Antibody Fv variants against bacterial dephospho-CoA kinase

Target, dephospho-CoA kinase: MTLEEKFRLLSEEVMKNMANPDLDLELCFPNEAEEGCEVKKYPYLRVKYVVEGHDLYEKEIDIDPEYWEKDVKDLANFVSFQIQQFMEEIDSVEYGGE

Starting heavy (HC) and light (LC) chains, each numbered sequentially: VH: EVQLVQSGAEVKKPGASVKVSCKASGYTFTRYFMHWVRQAPGQGLEWIGGISPGLGLTFYRRKFQGRVTMTADTSTSTVYMELSSLRSEDTAVYYCARPKYRGGSSGLYWGQGTLVTVSS VL: DVQVTQSPSSLSASVGDRVTITCRSSQSLKGLKGRNLLSWYLHKPGKAPQLLIYEASSRESGVPDRFSGSGSGTDFTLTISSLQPEDFATYYCQQTLNVPNTFGQGTKVEIK

Modelled complex:
């Protein structure tokens, strides 16, 4: 399985776990310039989150080489946990005071 | 009042497993991550991983992957951390901790700690 | 992973001294709306860690005014303006921008 094939499976598994229509994931690969992706040394996921009537929020989740050996399920847990923490950070800034 | 009450001290032999509990009260259990952190004697604080009880999402630091399992029981508002294949270097005080605000961005409130001793 | 490094590893001080501890991150800790996702804790043997400062500079409720935090991006400072007997402890910074939410190695503040 190539790293690209693995990361496409990863994206699918993360979207199943989150099941959130306001969440959009974009897989970006090194050495390829695609619309909306910067060329980076390592693959990364670009996370977009928007709730109607609110700002668009973005985060990049780098998949460092030390994570490439994880199976897809474990990597999806890593990414999903990071995304959930990001969405809760958004809630923190949107409420301002609790 | 937010309270995190952990299970009592454990003494284990190398190769065994330990399961530490953390009972939460005073807040909506499913709305907050629960983190686990340990401190071995003479060492600093080490983040082990965390669980979202509401979503069942877990993350384990690479060092612990394959040996740690975190679970949550929403009916008792209790999180469990199980560490298997224990080694002497796993001797530590283990803490559960909850973020001050949702999202983990604001520092932690801590349980009282559970001493796990691994000795031959 | 994001690394955070504290300096010094230990220091000796007397009651009444001003103490400064630094924390440097391998990458910026600025999150949404420019909030710096760095916390400071006090830890004494046999006790749970105590949250002192969150978001780099916000003092936790019940924490004395002598504790203050400052800094932005990659460089952060905890200052104790006048050290008290109860402040001899080990201090930790923690970043919470990225998973894993890593801690600094600690700074032990000892009586001179």
């Amino acid at each position: 399985m190539t790293l690209e094939e693995k990361f496409r499976l990863l994206s699918e598994e993360v979207m199943k776990n989150m099941a959130n229509p306001d969440l959009d994931l974009e897989l970006c690969f090194p050495n390829e310039a695609e619309e909306g992706c910067e060329v980076k040394k390592y693959p990364y996921l670009r996370v977009k989150y928007v709730v109607e009537g609110h700002d668009l929020y973005e985060k990049e989740i780098d998949i460092d080489p030390e994570y490439w050996e994880k199976d897809v399920k474990d990597l999806a847990n890593f990414v999903s946990f990071q995304i959930q923490q990001f969405m809760e950070e958004i809630d923190s800034v949107e409420y301002g005071g609790e | 009042e937010v309270q995190l009450v952990q299970s009592g001290a454990e003494v284990k032999k190398p190769g065994a497993s330990v399961k530490v509990s953390c009972k939460a009260s005073g807040y909506t259990f499913t709305r907050y991550f629960m983190h686990w952190v340990r401190q071995a004697p003479g060492q600093g604080l080490e983040w082990i991983g965390g669980i979202s009880p509401g979503l069942g999402l877990t993350f384990y630091r690479r060092k612990f992957q394959g040996r740690v399992t975190m679970t949550a029981d929403t009916s008792t508002s209790t999180v469990y951390m199980e560490l298997s294949s224990l080694r002497s270097e796993d001797t530590a005080v283990y803490y559960c901790a909850r973020p001050k605000y949702r999202g983990g961005s604001s520092g932690l409130y801590w349980g009282q700690g559970t001493l796990v001793t691994v000795s031959s | 992973d994001v690394q955070v490094t504290q300096s010094p590893s230990s220091l000796s001080a007397s009651v009444g001294d001003r103490v400064t501890i630094t924390c440097r991150s391998s990458q910026s800790l600025k999150g949404l709306k420019g909030r710096n996702l760095l916390s400071w804790y006090l830890h004494k043997p046999g006790k749970a860690p105590q949250l002192l400062i969150y978001e780099a500079s916000s003092r936790e409720s019940g924490v004395p005014d002598r504790f203050s935090g400052s800094g932005s991006g990659t460089d952060f400072t905890l200052t104790i303006s006048s050290l008290q007997p109860e402040d001899f402890a080990t201090y930790y910074c923690q970043q919470t921008l990225n998973v894993p939410n890593t801690f600094g190695q600690g700074t032990k503040v000892e009586i001179k």

None of these antibodies has been made or assayed; all structures and binding effects are predictions.

Trial 1 is HC Y101S, and its interface with the target is predicted to bind far better. The tyrosine only grazes target Glu98, and the serine only grazes target Gly97, so these contacts explain little. Removing the ring may let neighbouring residues settle against the target's C-terminus. This variant becomes the working design.

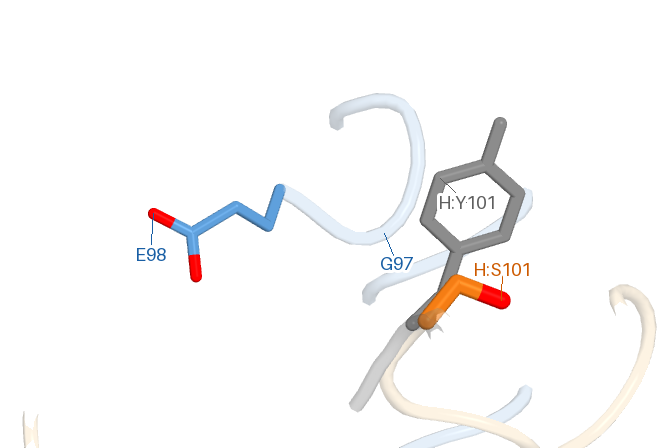
HC Y101S, with the old side chain gray, the new one orange, and target Gly97 and Glu98 blue. Throughout, dashed lines are the polar contacts of just the one model drawn; only those that persist from model to model count as bonds in the text.

Trial 2 pairs HC I51L with HC G103H, and the computed outcome is negative for binding. Either residue at HC 51 just brushes target Phe81. The histidine presses against target Glu88, Glu89 and Ser92, where glycine made little contact. It may crowd the loop, but neither mutation is isolated. Both are dropped.

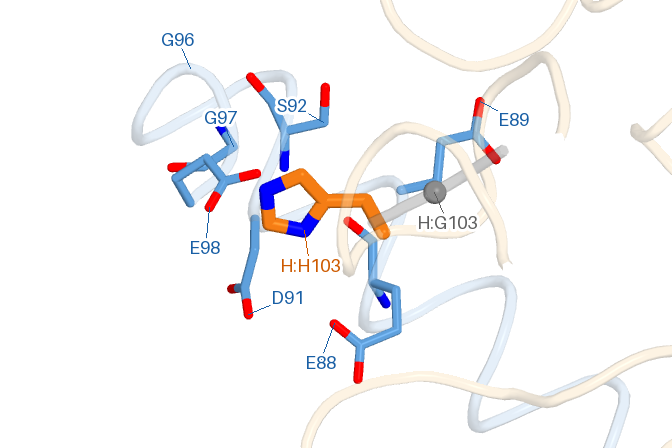
HC G103H near target Glu88, Glu89 and Ser92.

In trial 3, the LC K33Y and LC V99N variant is predicted to bind far worse and is discarded. LC Lys33 rests on target Val93, while LC Val99 lies against target Phe81 and Gln82, hydrogen-bonding the latter through its backbone. A polar asparagine may suit that aromatic neighbour poorly, but the variant cannot be placed reliably.

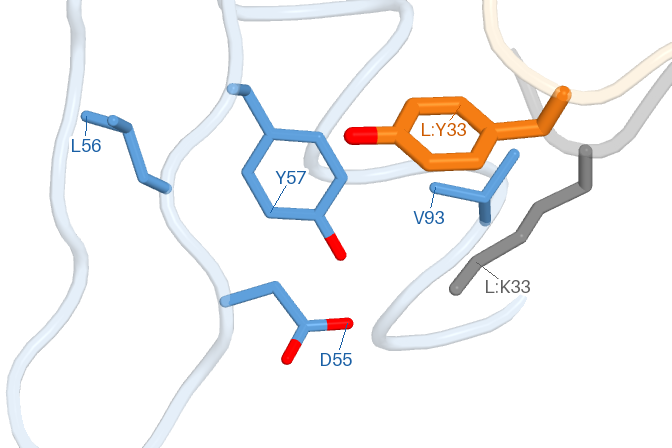
LC K33Y, overlaid on the earlier pose, near target Asp55, Tyr57 and Val93.

Trial 4 builds HC R102K from the working design and gives the weaker predicted binder. The arginine forms salt bridges with target Glu88 and Asp91, plus a backbone hydrogen bond with target Gly97. Lysine retains only the packing against target Glu88, suggesting that charge alone cannot replace the broad guanidinium group in this arrangement. Arginine stays.

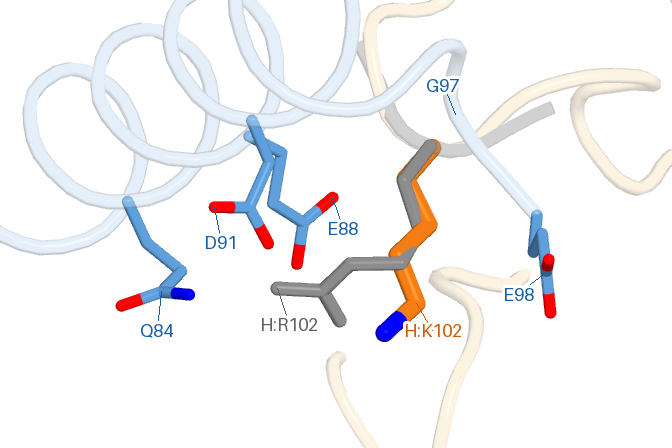
HC R102K beside target Glu88, Asp91 and Gly97.

With LC R35L and LC P100F in trial 5, the modelled complex binds far less tightly than the working design. LC Arg35 hydrogen-bonds target Ser92 and leans on target Val93; LC Pro100 skims target Tyr67. Leucine's side chain cannot make that bond, but without a dependable structure the cause stays open. Neither is kept.

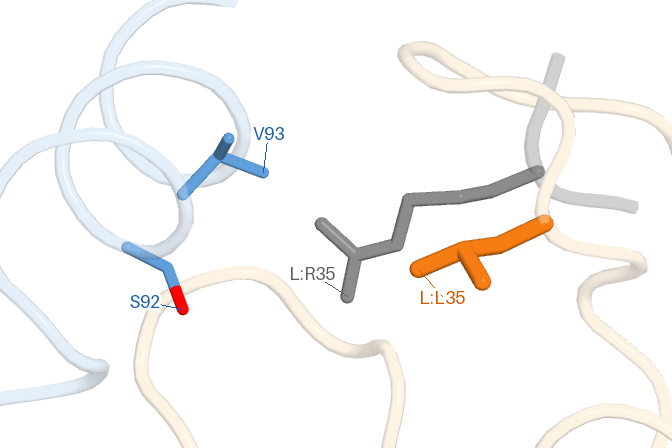
LC R35L beside target Ser92 and Val93.

For trial 6, HC F59L with LC L32K, the interface is predicted to bind far worse. HC 59 trades target Phe78 for Ser80 and Gln84 while staying against Phe81. LC Leu32 nestles among target Tyr57, Phe86, Glu89, Ile90 and Val93, whereas lysine hardly reaches Glu89, plausibly because this largely hydrophobic patch disfavours a charge. The antibody shifts and loses other HC contacts. The pair is dropped.

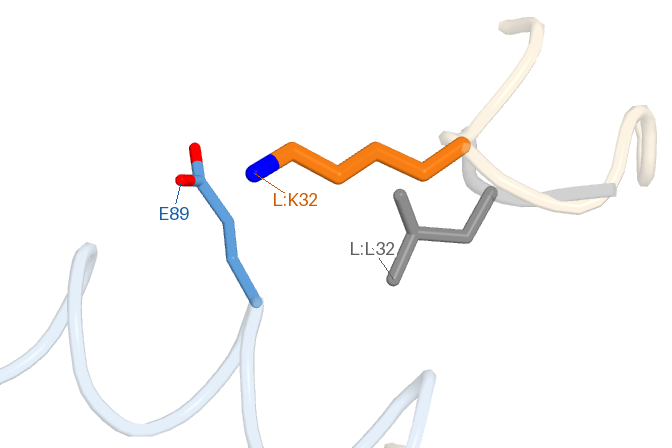
LC L32K near target Glu89, with the old binder overlaid on the new pose.

Trial 7, HC Y32N, computes as negative for binding. The tyrosine hydrogen-bonds target Glu98, while the shorter asparagine merely brushes target Glu88. HC Arg102 also loses its salt bridge to target Glu88, and gains elsewhere apparently fail to compensate. Tyrosine stays.

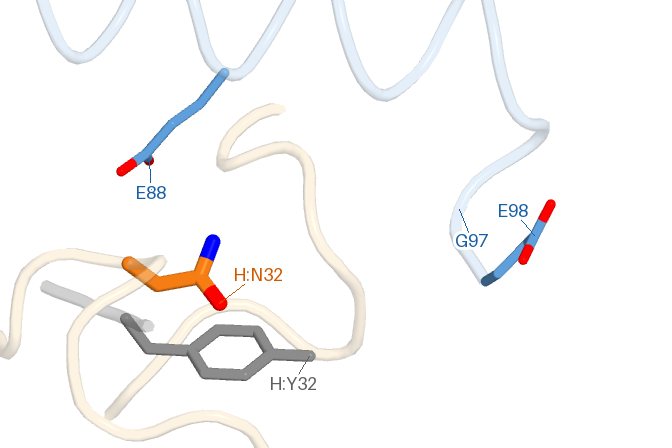
HC Y32N near target Glu88, Gly97 and Glu98.

In trial 8, the HC Y32R and LC L97Q variant is expected to bind worse and is set aside. The arginine replaces a hydrogen bond to target Glu98 with a salt bridge, and LC 97 keeps its backbone bond to target Lys59. These contacts do not explain the loss.

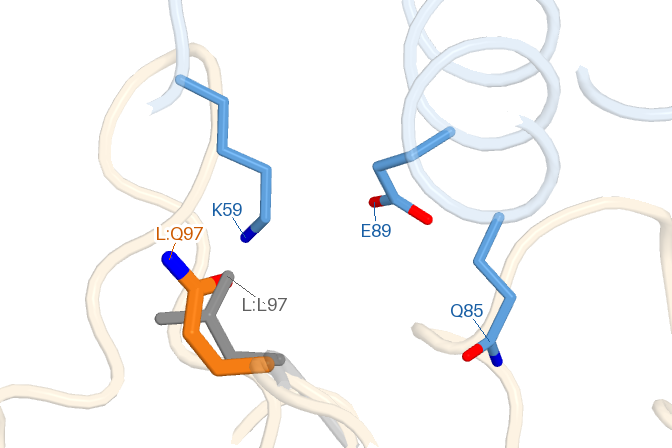
LC L97Q near target Lys59, Gln85 and Glu89.

Trial 9 puts LC R35Y into the working design, making the weaker predicted binder. Tyrosine still lies against target Val93 but loses the hydrogen bond to target Ser92, which suggests that arginine's polar tip is useful here. The mutation is not kept.

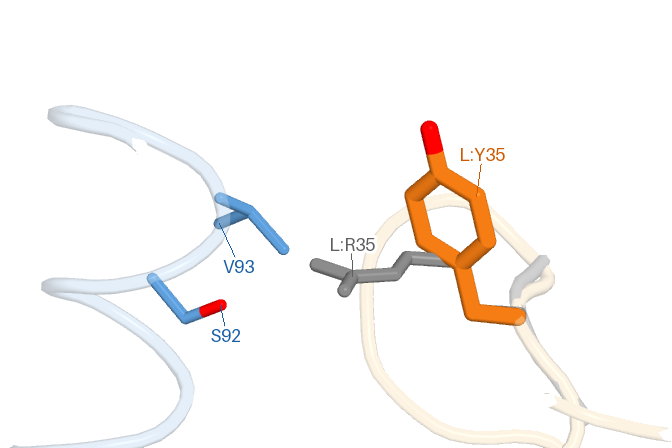
LC R35Y beside target Ser92 and Val93.

With HC R31H and LC G31K in trial 10, the complex is predicted to bind far less tightly. HC Arg31 forms a salt bridge with target Glu98 that a mostly neutral histidine would probably lose. LC Gly31, at the edge of target Glu89, may have little room for a side chain. No trustworthy structure emerges to check either idea, and both mutations are dropped.

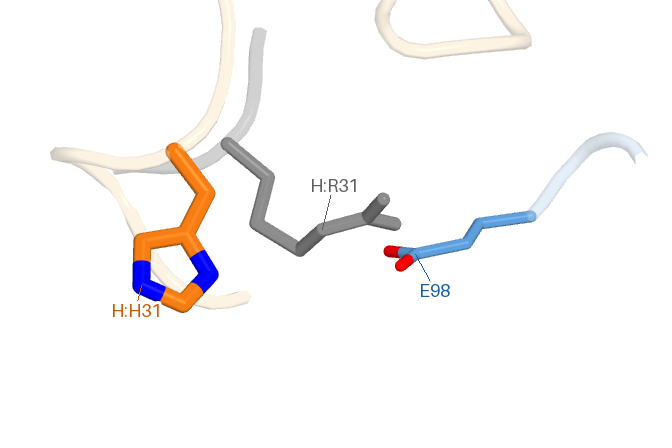
HC R31H beside target Glu98.

For trial 11, HC G103P, the modelled interface binds worse. Glycine's faint contacts with target Gln85, Glu88 and Glu89 give way to a faint one with target Ser92, though hydrogen bonds appear elsewhere. Together with trial 2, this suggests that the loop benefits from glycine's small size or flexibility. Glycine stays.

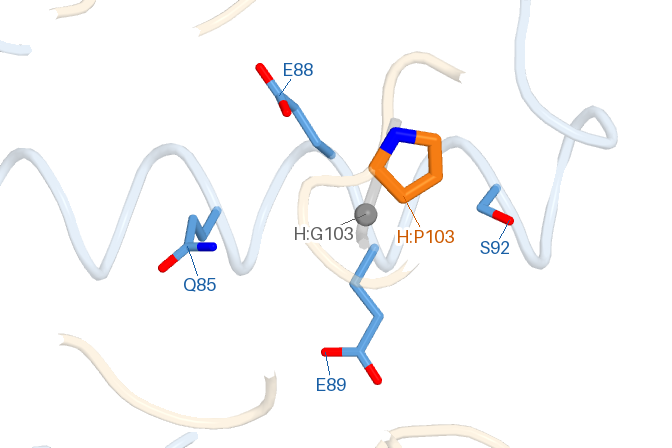
HC G103P near target Gln85, Glu88, Glu89 and Ser92.

Trial 12 combines HC R102H and LC G31N, with a strongly negative computed outcome. Histidine is unlikely to reproduce the arginine's salt bridges to target Glu88 and Asp91, and asparagine adds bulk near target Glu89. The variant's placement is uncertain, and either mutation could be responsible. Both are discarded.

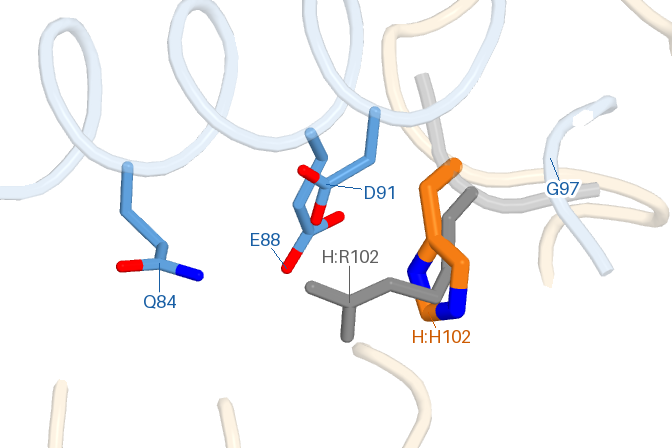
HC R102H, overlaid on the earlier pose, near target Glu88, Asp91 and Gly97.

In trial 13, the LC L32I and LC N101L variant is predicted to bind about as well as the working design. Isoleucine holds most of the hydrophobic patch but loses target Phe86 and the backbone bond to target Glu89. LC 101 gives up a marginal contact with target Gln85. Gains and losses elsewhere seem to balance, and the working design is unchanged.

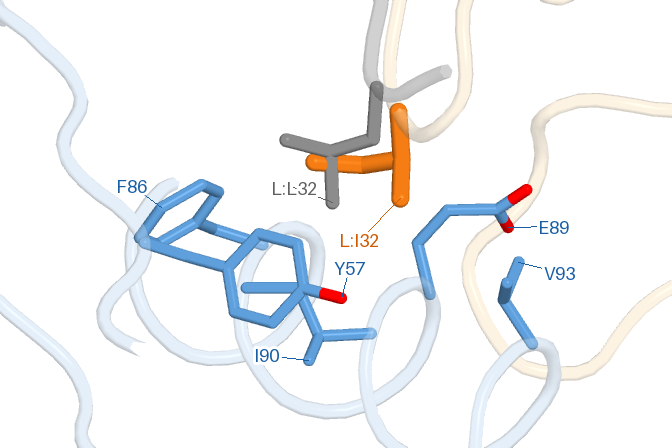
LC L32I among target Tyr57, Phe86, Glu89, Ile90 and Val93.

Trial 14 adds HC Y32W and HC L57K to the working design, giving a far weaker predicted binder. Tryptophan removes the tyrosine that bonds to target Glu98, and lysine brings a charge to where leucine lay against target Ser80, Phe81 and Gln84. Either could hurt, but the new contacts cannot be modelled with confidence. Neither is kept.

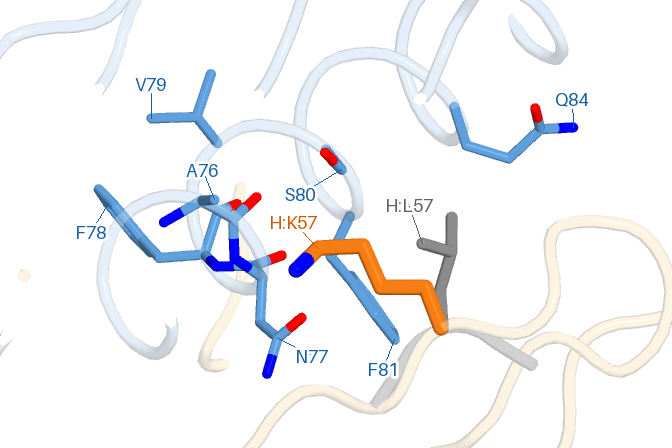
HC L57K, overlaid on the earlier pose, near target Ser80, Phe81 and Gln84.

With HC F33I and LC L32I in trial 15, the complex is predicted to bind more tightly. HC Ile33 keeps phenylalanine's contacts with target Phe81, Gln84, Gln85 and Glu88, and adds a backbone hydrogen bond to that glutamate. LC Ile32 matches leucine's contacts. HC Arg31 and HC Tyr32 gain contacts on the same target helix, while HC Arg102 lets go of target Glu88. A smaller residue at HC 33 may let its loop sit closer, though no variant isolates it. Both mutations enter the working design.

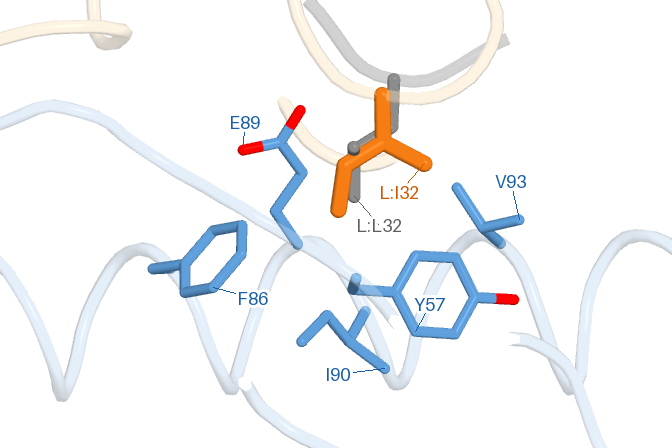
LC L32I with target Tyr57, Phe86, Glu89, Ile90 and Val93.

For trial 16, LC N101H, the interface is predicted to bind about the same. Histidine turns a glancing contact with target Gln85 into a hydrogen bond, and other bonds form as HC Trp47 loses touch with target Phe81. The new bonds may only repay the cost of displacing water. Asparagine stays.

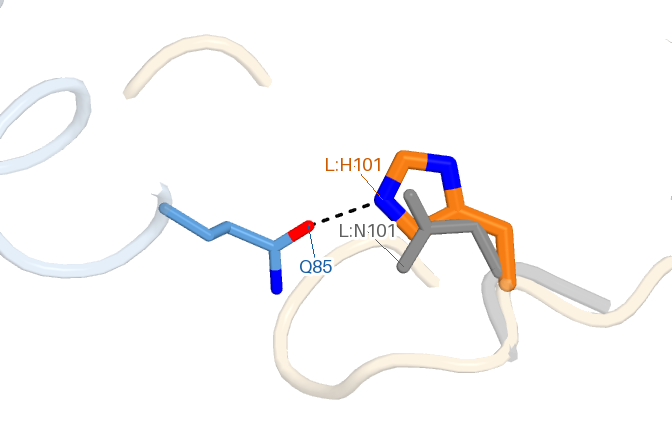
LC N101H beside target Gln85.

Trial 17 pairs HC P99L with HC R102K, and the computed outcome is positive for binding. Proline scarcely reached target Glu88, whereas leucine sits against target Gln85. HC Tyr27 and HC Tyr32 gain contacts with target Glu98, though some packing is lost elsewhere. Unlike in trial 4, HC Arg102 by now only skims target Tyr95, so the change to lysine, which brushes target Ser92 and Gly96, probably has little to lose. The gain belongs to the pair, and both are kept.

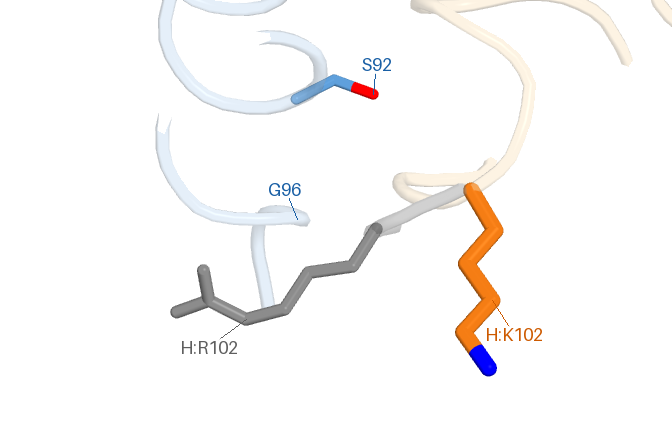
HC R102K near target Ser92 and Gly96, with the old binder overlaid on the new pose.

The best design overall carries HC F33I, P99L, Y101S and R102K with LC L32I. Its interface is confidently modelled, and it is predicted to bind far better than the start.

Final design: VH: EVQLVQSGAEVKKPGASVKVSCKASGYTFTRYIMHWVRQAPGQGLEWIGGISPGLGLTFYRRKFQGRVTMTADTSTSTVYMELSSLRSEDTAVYYCARLKSKGGSSGLYWGQGTLVTVSS VL: DVQVTQSPSSLSASVGDRVTITCRSSQSLKGIKGRNLLSWYLHKPGKAPQLLIYEASSRESGVPDRFSGSGSGTDFTLTISSLQPEDFATYYCQQTLNVPNTFGQGTKVEIK

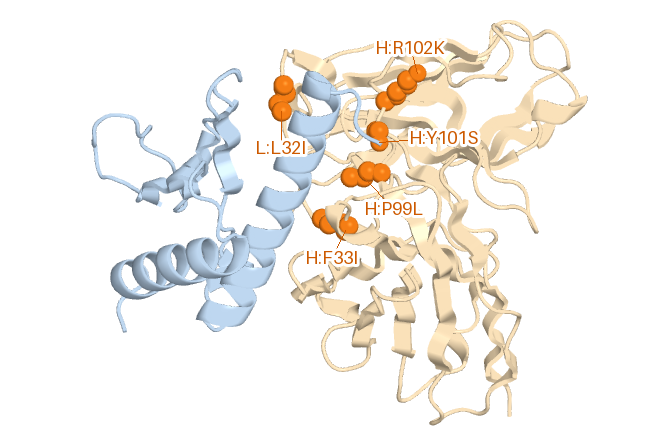
The final complex, with the target pale blue, the binder pale orange and side chains that differ from the start as orange spheres.

The predictions favour hydrophobic side chains along the target helix from Asn77 to Val93. Ile at HC 33 and Leu at HC 99 meet it around target Gln85, Phe at HC 59 covers target Phe78 and Phe81, and Leu or Ile at LC 32 fills the patch beside target Tyr57, Phe86 and Ile90. Backbone hydrogen bonds from LC Thr96, Leu97 and Val99 support this packing. The target's acidic C-terminal end is served by Arg at HC 31 and Tyr at HC 32. The models also prefer a small Ser at HC 101, the clearest single gain, along with Gly at HC 103 and Arg at LC 35.

The predictions disfavour replacing HC Arg102 while it holds its salt bridges. On the weaker evidence of paired mutations, they also argue against charged or polar residues at LC 32, LC 99 and HC 57, and against added bulk at LC 31. An extra hydrogen bond or salt bridge does not by itself ensure better predicted binding.